# Side-chain requirements for a minibinder against a SnoaL-like domain

The target was a SnoaL-like domain-containing protein from Gemmatimonadota. Its binding site combined aromatic and aliphatic side chains with polar and positively charged ones, drawn from helices, strands and loops.

Target sequence: MKWSSALASLLTLAIVACAVQEKKPAAGGDKAVVDAYVRAWNQHDTVALDTLLAADAIHEDYAQNFRGKGPKEVIAFMRGVVSAGPDYKWTVTNAIEDGKFVALEWTWTASYTGPDPTGKRVIKRRTSGKGASFAEVENGKIKRFSDYYDLASFFR

Starting design, a minibinder of 64 residues: MFVDLMHDFLKENADVKDKEEIKKRFKKFMKKMKKLFKENGKTDEEFESFFDAAYILNQILLAR

Structure prediction before any mutation:
Amino acid sequence: MKWSSALASLLTLAIVACAVQEKKPAAGGDKAVVDAYVRAWNQHDTVALDTLLAADAIHEDYAQNFRGKGPKEVIAFMRGVVSAGPDYKWTVTNAIEDGKFVALEWTWTASYTGPDPTGKRVIKRRTSGKGASFAEVENGKIKRFSDYYDLASFFR
Amino acid sequence: MFVDLMHDFLKENADVKDKEEIKKRFKKFMKKMKKLFKENGKTDEEFESFFDAAYILNQILLAR
């Protein structure tokens, strides 16, 4: 092998490595992780949630005063939401990326059905609302996910 | 006012581990809310709507 061939190979790798290191993540890199996270919620996919969440991830829902630490607590929260309204739909309507951060706007719709605690009637309640979230993605996983919305959305 | 009171309930109970205590507090809270709705000239139907939304939120709280 000639030295000129080895130098060209090293130079090519350095150029590719520099381009990769200097490139911001492609549009949809960290957003794709967030989209997968929202999709996993919509699909009630606990295996996907466990994979997408960092071991020390924090998911916060400020309207409900929820703070889940790690995949187990976040999955329990999701299961509670599923139990209350299994047809919920979480739809991202806007998103921007800046480094590891993703800011998103969304809508939420759900139908809540079940017997009331007296057993005399059936709870039937459709809700819709808008909100925003701020996410931090690290090593292809959700590190933080914080939801901001008006609790009044549940009472309209 | 009423939604803010439910938000306060969720905040006060966010870290309570005893599920039976949360259920007891929710029952007391709804009794208070029913009285408050009546005092503010709200109908039984308006209270029922509030109760249903609050019940859903309490079930999610209990599932944590």

Binder helix 1 lay across the target's Ala63 to Asn65 and its Leu151, Ala152 and Phe155. Helix 3 extended from the target's Pro117, Arg121 and Arg125 towards its Phe77 and Val81. Each round edited the leading design at that point, called the reference, and was compared with it. Every structure and every gain or loss described here was estimated by computation, not measured.

## 1. Phe50 to Tyr

Changing Phe50 to Tyr in helix 3 greatly reduced predicted binding. The original ring rested against target Phe155, whereas the variant could not be placed reliably. The added hydroxyl may have been costly to bury in a nonpolar contact.

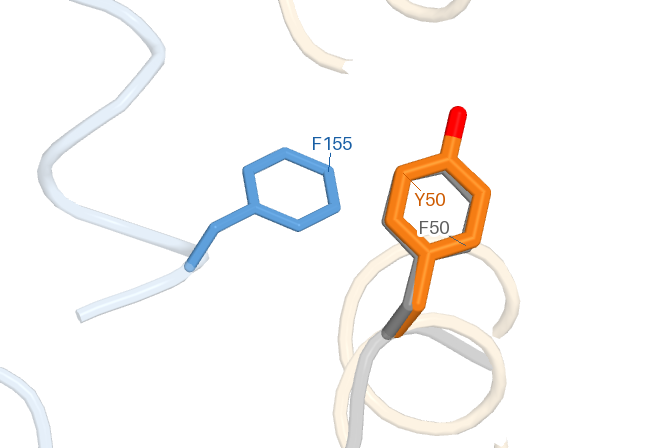
Phe50 to Tyr beside target Phe155, overlaid on the earlier pose, with the old side chain gray, the new one orange and target residues blue. In every panel, a dashed line is a polar contact in that particular model; a bond that most other predictions lack is treated as absent in the text.

## 2. Ala14 to Leu

Predicted binding fell sharply with Ala14 to Leu, in the loop after helix 1. Alanine had only grazed target Asn65, while leucine met both Gln64 and Asn65. However, binder Val3 lost target Leu151 and Phe155, and binder Met6 also left Phe155. The local gain apparently cost helix 1 its hydrophobic anchorage.

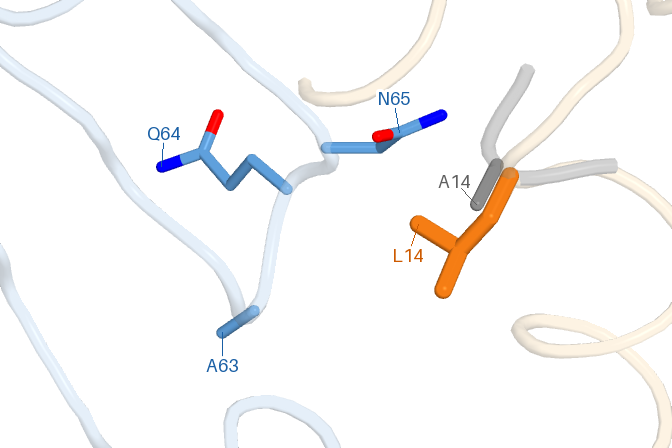
Ala14 to Leu near target Ala63, Gln64 and Asn65, with the old binder overlaid on the new pose.

## 3. Leu10 to Val, Ala53 to Val and Ile60 to Gln

Together, Leu10 to Val, Ala53 to Val and Ile60 to Gln reduced predicted binding substantially. The shorter Val10 lost target Gln64 and Leu151, and Val53 exchanged target Arg125 for Leu151. Gln60 hydrogen-bonded to target Gln64 but gave up isoleucine's contacts with Phe77 and Ala84. The binder shifted and its Val3 disengaged, leaving no single edit clearly responsible.

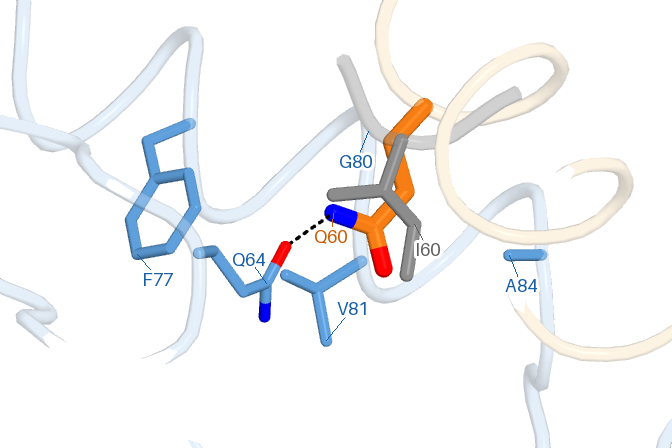
Ile60 to Gln among target Gln64, Phe77, Gly80, Val81 and Ala84.

## 4. Ala53 to Leu

Ala53 to Leu, in helix 3, caused a large reduction in predicted binding. Leucine kept target Phe155 but met Leu151 in place of Arg125. Binder Ser49 lost its hydrogen bonds to Arg125, and binder His7 its bond to target Asn65, although binder Glu48 gained a salt bridge with Arg125. The bulkier side chain probably disturbed a close fit.

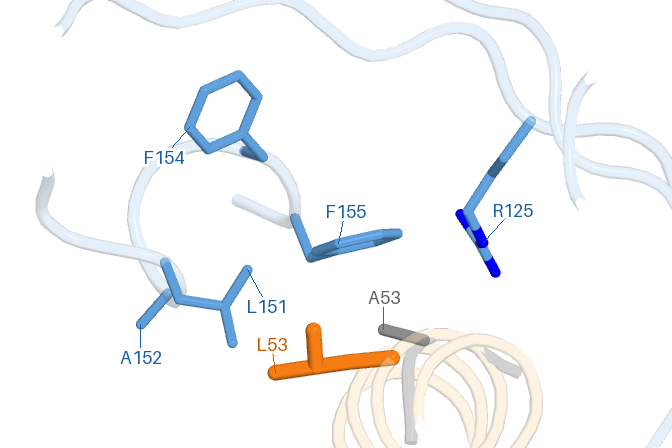
Ala53 to Leu near target Arg125, Leu151, Phe154 and Phe155.

## 5. Met6 to Phe, Ala54 to Ser and Arg64 to Gln

With Met6 to Phe, Ala54 to Ser and Arg64 to Gln, predicted binding was strongly reduced. Met6 had contacted target Phe155, which Ala54 just brushed. The binder's terminal Arg64 had hydrogen-bonded to the backbone of target Gln64 and Asn65. No dependable arrangement emerged, so the three effects could not be separated.

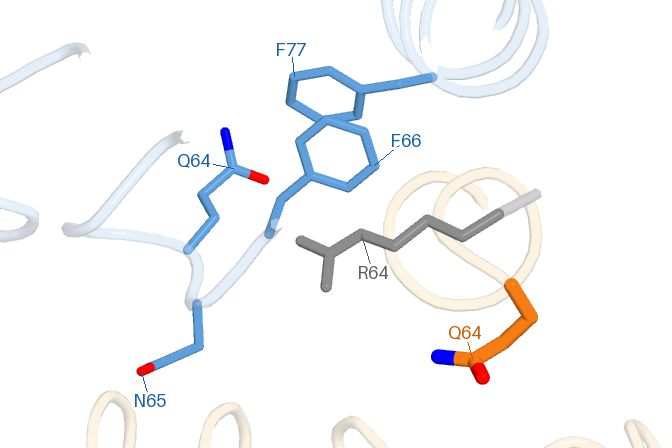
Binder Arg64 to Gln near target Gln64, Asn65, Phe66 and Phe77, overlaid on the earlier pose.

## 6. Asp52 to Glu

Replacing Asp52 with Glu in helix 3 reduced predicted binding severely. Aspartate had formed a salt bridge with target Arg121 and lain against Ile123, but the variant's position was uncertain. Because the charge was preserved, the result suggested that reach mattered: an extra methylene may have misplaced the carboxylate.

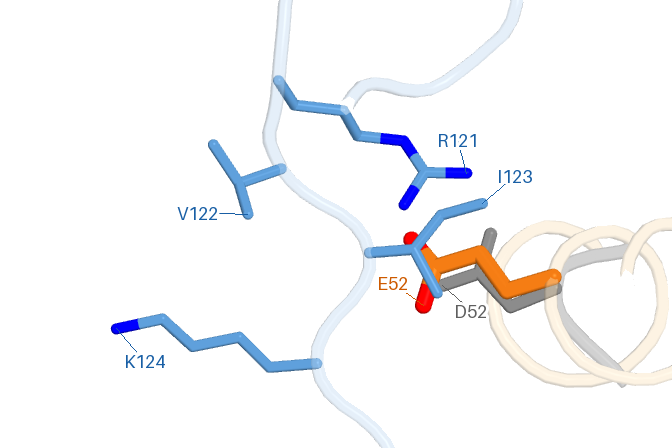
Asp52 to Glu beside target Arg121 and Ile123, overlaid on the earlier pose.

## 7. Met33 to Ile

Met33 to Ile, in helix 2, improved predicted binding and was carried forward into a new reference. Neither residue made lasting contact with the target. Elsewhere, binder His7 moved its hydrogen bond from target Asn65 to the backbone of Tyr62, and binder Lys11 gained a backbone hydrogen bond with Asn65. Isoleucine may have adjusted the binder's internal packing, but the contacts did not establish a cause.

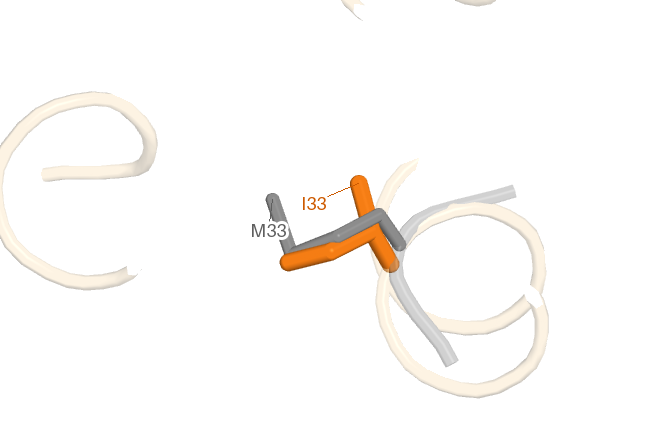
Met33 to Ile, with no target residue near enough to be drawn.

## 8. Ala14 to Ser

Predicted binding was greatly reduced by Ala14 to Ser, and no trustworthy complex was obtained. Alanine's faint contact with target Asn65 hardly explained this. Since both leucine and serine fared poorly, the loop's conformation may have depended on a small, nonpolar side chain.

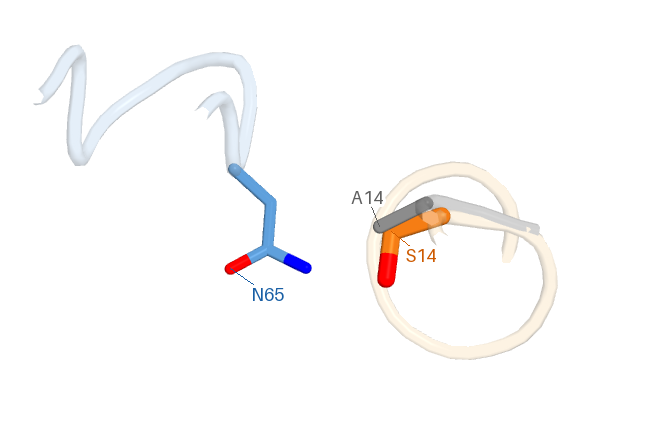
Ala14 to Ser beside target Asn65, overlaid on the earlier pose.

## 9. Met6 to Glu, Phe51 to Leu and Ile56 to Val

Combining Met6 to Glu, Phe51 to Leu and Ile56 to Val brought a steep reduction in predicted binding. The original residues had met target Phe155, Pro117 and the Tyr112, Ile123 and Arg125 patch, respectively. The variant's placement was unresolved. A charge facing an aromatic ring and two smaller hydrophobic side chains could each have contributed.

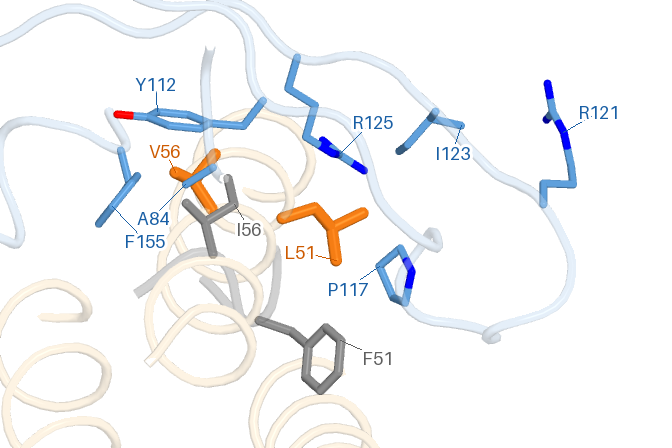
Ile56 to Val and Phe51 to Leu near target Tyr112, Pro117, Ile123 and Arg125.

## 10. Glu48 to Arg, Tyr55 to Asn and Ile56 to Arg

Glu48 to Arg, Tyr55 to Asn and Ile56 to Arg, all in helix 3, greatly reduced predicted binding and left no credible binding mode. Glu48 had paired with target Arg121, Tyr55 had covered Asp116, Pro117 and Ile123, and Ile56 had adjoined Arg125. Repulsion between binder and target arginines was plausible, as was a penalty for removing the ring.

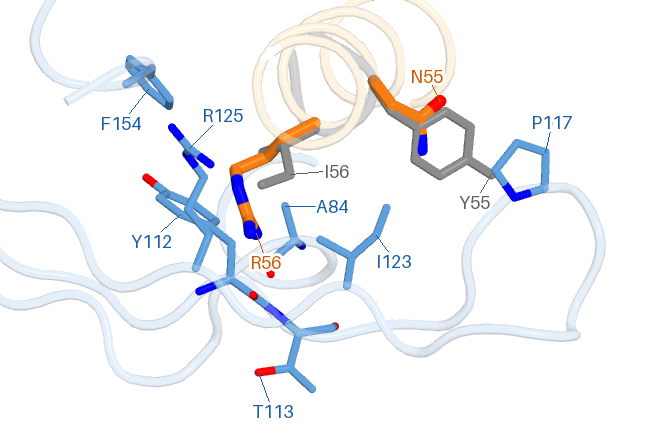
Ile56 to Arg and Tyr55 to Asn near target Tyr112, Pro117, Ile123 and Arg125, overlaid on the earlier pose.

## 11. Ala54 to Ser, Tyr55 to Arg and Ala63 to Ser

A large reduction in predicted binding followed Ala54 to Ser, Tyr55 to Arg and Ala63 to Ser. The binder adopted a different pose, with Ser54 skimming target Phe134 instead of Phe155, and neither Arg55 nor Ser63 holding a contact. Binder Ala63 had only grazed target Ala76 and Gly80, so losing tyrosine's broader contact was the likeliest cause, though it was not isolated.

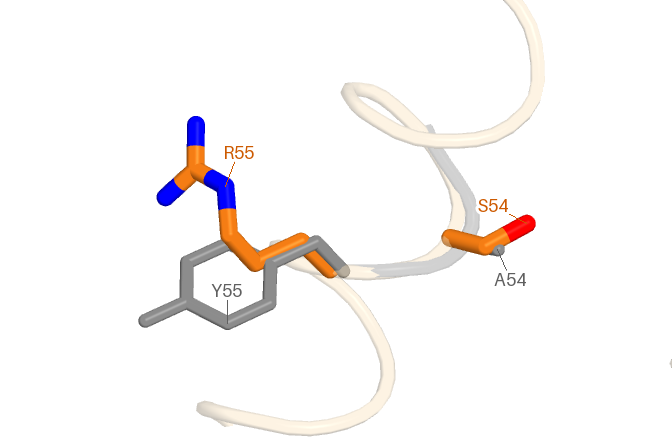
Tyr55 to Arg and Ala54 to Ser, with the old binder overlaid on the new pose and no target residue close enough to draw.

## 12. Arg64 to Gln

On its own, binder Arg64 to Gln reduced predicted binding, though less severely than the combination in round 5. Glutamine kept target Phe66 and reached Phe77, but lacked the hydrogen bonds to the backbone of target Gln64 and Asn65. Binder Asp52 also lost its salt bridge with target Arg121. Arginine's length and hydrogen-bond donors probably helped hold helix 3 in position.

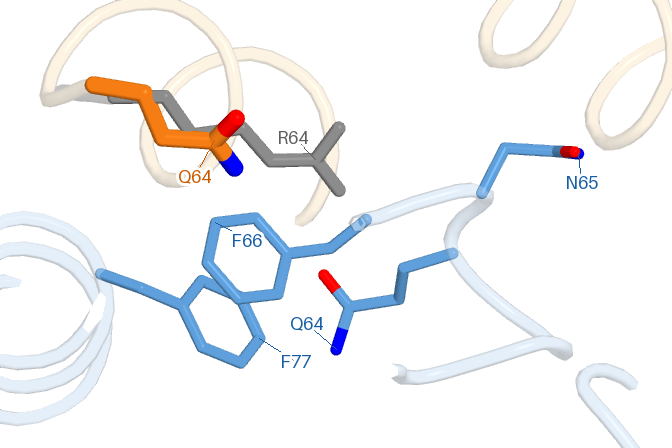
Binder Arg64 to Gln among target Gln64, Asn65, Phe66 and Phe77.

## 13. Val3 to Ile, Phe51 to Leu and Ala53 to Val

Predicted binding dropped steeply with Val3 to Ile, Phe51 to Leu and Ala53 to Val. All three positions kept their partners, and Val53 added target Phe154. Yet binder His7 and Leu10 lost target Leu151, and binder Lys11 lost its hydrogen bond with Asn65. Added bulk at position 3 or 53 may have displaced helix 1.

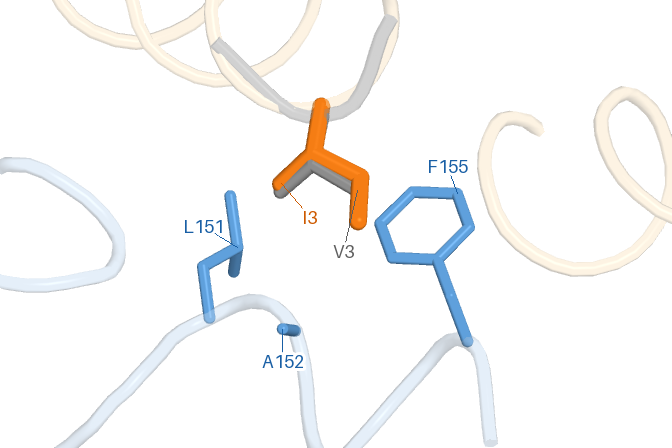
Val3 to Ile against target Leu151, Ala152 and Phe155.

## 14. Ala53 to Val

Ala53 to Val alone greatly reduced predicted binding, and the complex could not be modelled with confidence. Together with the leucine result, this implied little spare room against target Arg125 and Phe155. Valine may therefore have contributed to the losses in rounds 3 and 13.

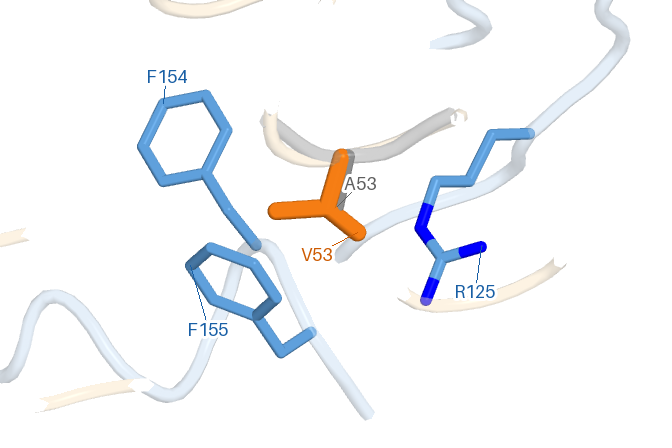
Ala53 to Val near target Arg125, Phe154 and Phe155, overlaid on the earlier pose.

## 15. Ala53 to Met, Leu57 to Tyr and Ala63 to Glu

The combination of Ala53 to Met, Leu57 to Tyr and Ala63 to Glu reduced predicted binding heavily. Leu57 had nestled among target Gln64, Leu151, Phe154 and Phe155, and the variant found no well-defined position. Crowding at positions 53 and 57 was a reasonable inference, although the new charge at 63 could also have mattered.

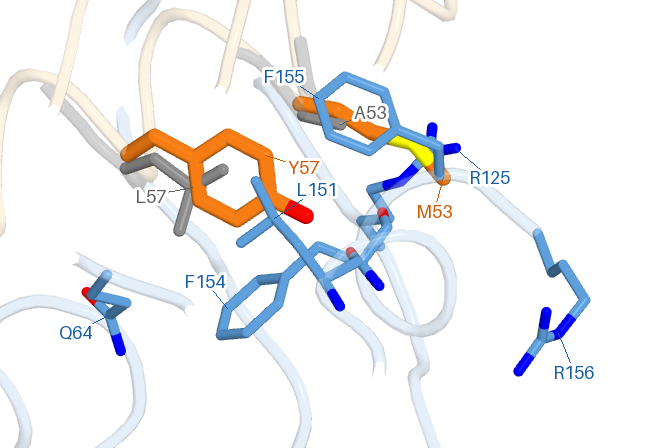
Leu57 to Tyr and Ala53 to Met near target Gln64, Arg125, Leu151, Phe154 and Phe155, overlaid on the earlier pose.

## 16. Leu57 to Tyr, Ile60 to Glu and Ala63 to Ile

Leu57 to Tyr, Ile60 to Glu and Ala63 to Ile gave much reduced predicted binding, with no reliable structure of the complex. Ile60 had contacted target Phe77 and Ala84, nonpolar partners that would poorly compensate a buried carboxylate. Extra bulk at positions 57 and 63 offered another explanation.

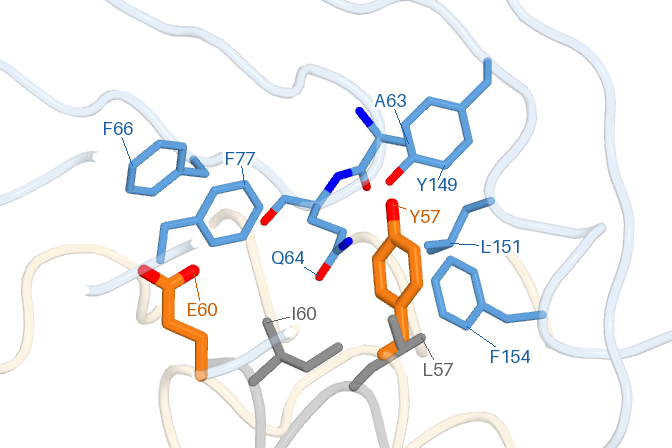
Leu57 to Tyr and Ile60 to Glu near target Gln64, Phe77, Leu151 and Phe154, overlaid on the earlier pose.

## 17. His7 to Gln, Phe51 to Tyr and Ile56 to Pro

With His7 to Gln, Phe51 to Tyr and Ile56 to Pro, predicted binding was sharply reduced and the binder's placement became uncertain. His7 had bonded to the backbone of target Tyr62, Phe51 had met Pro117, and Ile56 had contacted Tyr112, Ile123 and Arg125. Proline lacks the amide hydrogen needed within a helix, making distortion of helix 3 a likely but unproven cause.

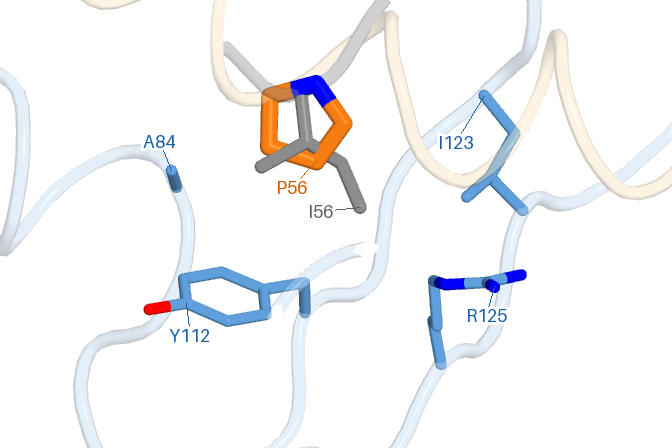
Ile56 to Pro near target Ala84, Tyr112, Ile123 and Arg125, overlaid on the earlier pose.

## 18. Asp4 to Glu, Phe51 to Tyr and Gln59 to Ile

Asp4 to Glu, Phe51 to Tyr and Gln59 to Ile together improved predicted binding, and all three were retained. Position 4 stayed clear of the target, and Tyr51 preserved the contact with target Pro117. Whereas Gln59 had no steady partner, Ile59 met target Ser83, Ala84 and Tyr112, and binder Tyr55 also gained Tyr112. The wider hydrophobic contact may have outweighed the loss of the His7 and Lys11 hydrogen bonds from round 7, though no edit could be credited individually.

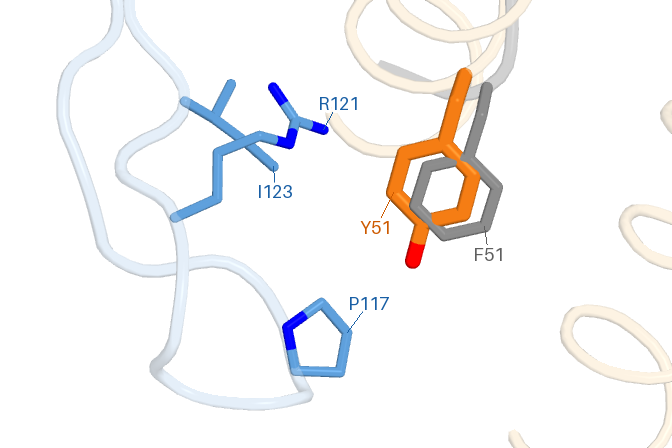
Phe51 to Tyr near target Pro117, Arg121 and Ile123.

## The resulting design and what the target favored

The best design came from round 18 and carried Asp4 to Glu, Met33 to Ile, Phe51 to Tyr and Gln59 to Ile. Its interface was modelled confidently, and predicted binding was greatly improved over the start.

Final sequence: MFVELMHDFLKENADVKDKEEIKKRFKKFMKKIKKLFKENGKTDEEFESFYDAAYILNIILLAR

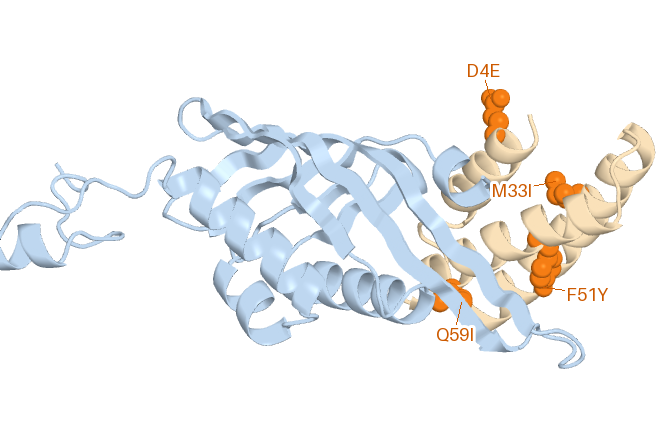
The final complex, with the target pale blue, the binder pale orange and side chains differing from the start as orange spheres.

The predictions favored nonpolar cover for the target's helical patch from Leu151 to Phe155, supplied by binder Val3, Met6, Leu10, Phe50 and Leu57, with a small alanine at 53. They also favored aromatic rings at binder positions 51 and 55 against target Pro117, and isoleucines at 56, 59 and 60 along target Tyr112, Ala84 and Phe77. Much of this evidence came from combined edits and was less certain for individual positions.

Polar contacts completed the modelled interface. Binder Glu48 and Asp52 paired with target Arg121, binder Ser49 bonded to target Arg125, and binder Arg64 reached the backbone of target Gln64 and Asn65.

Single edits argued against enlarging binder Ala53, replacing Ala14 with leucine or serine, adding a hydroxyl to Phe50, lengthening Asp52 or exchanging Arg64 for glutamine. More tentatively, the predictions disfavored charges on the hydrophobic face, positive residues opposite the target's arginines, and proline within helix 3.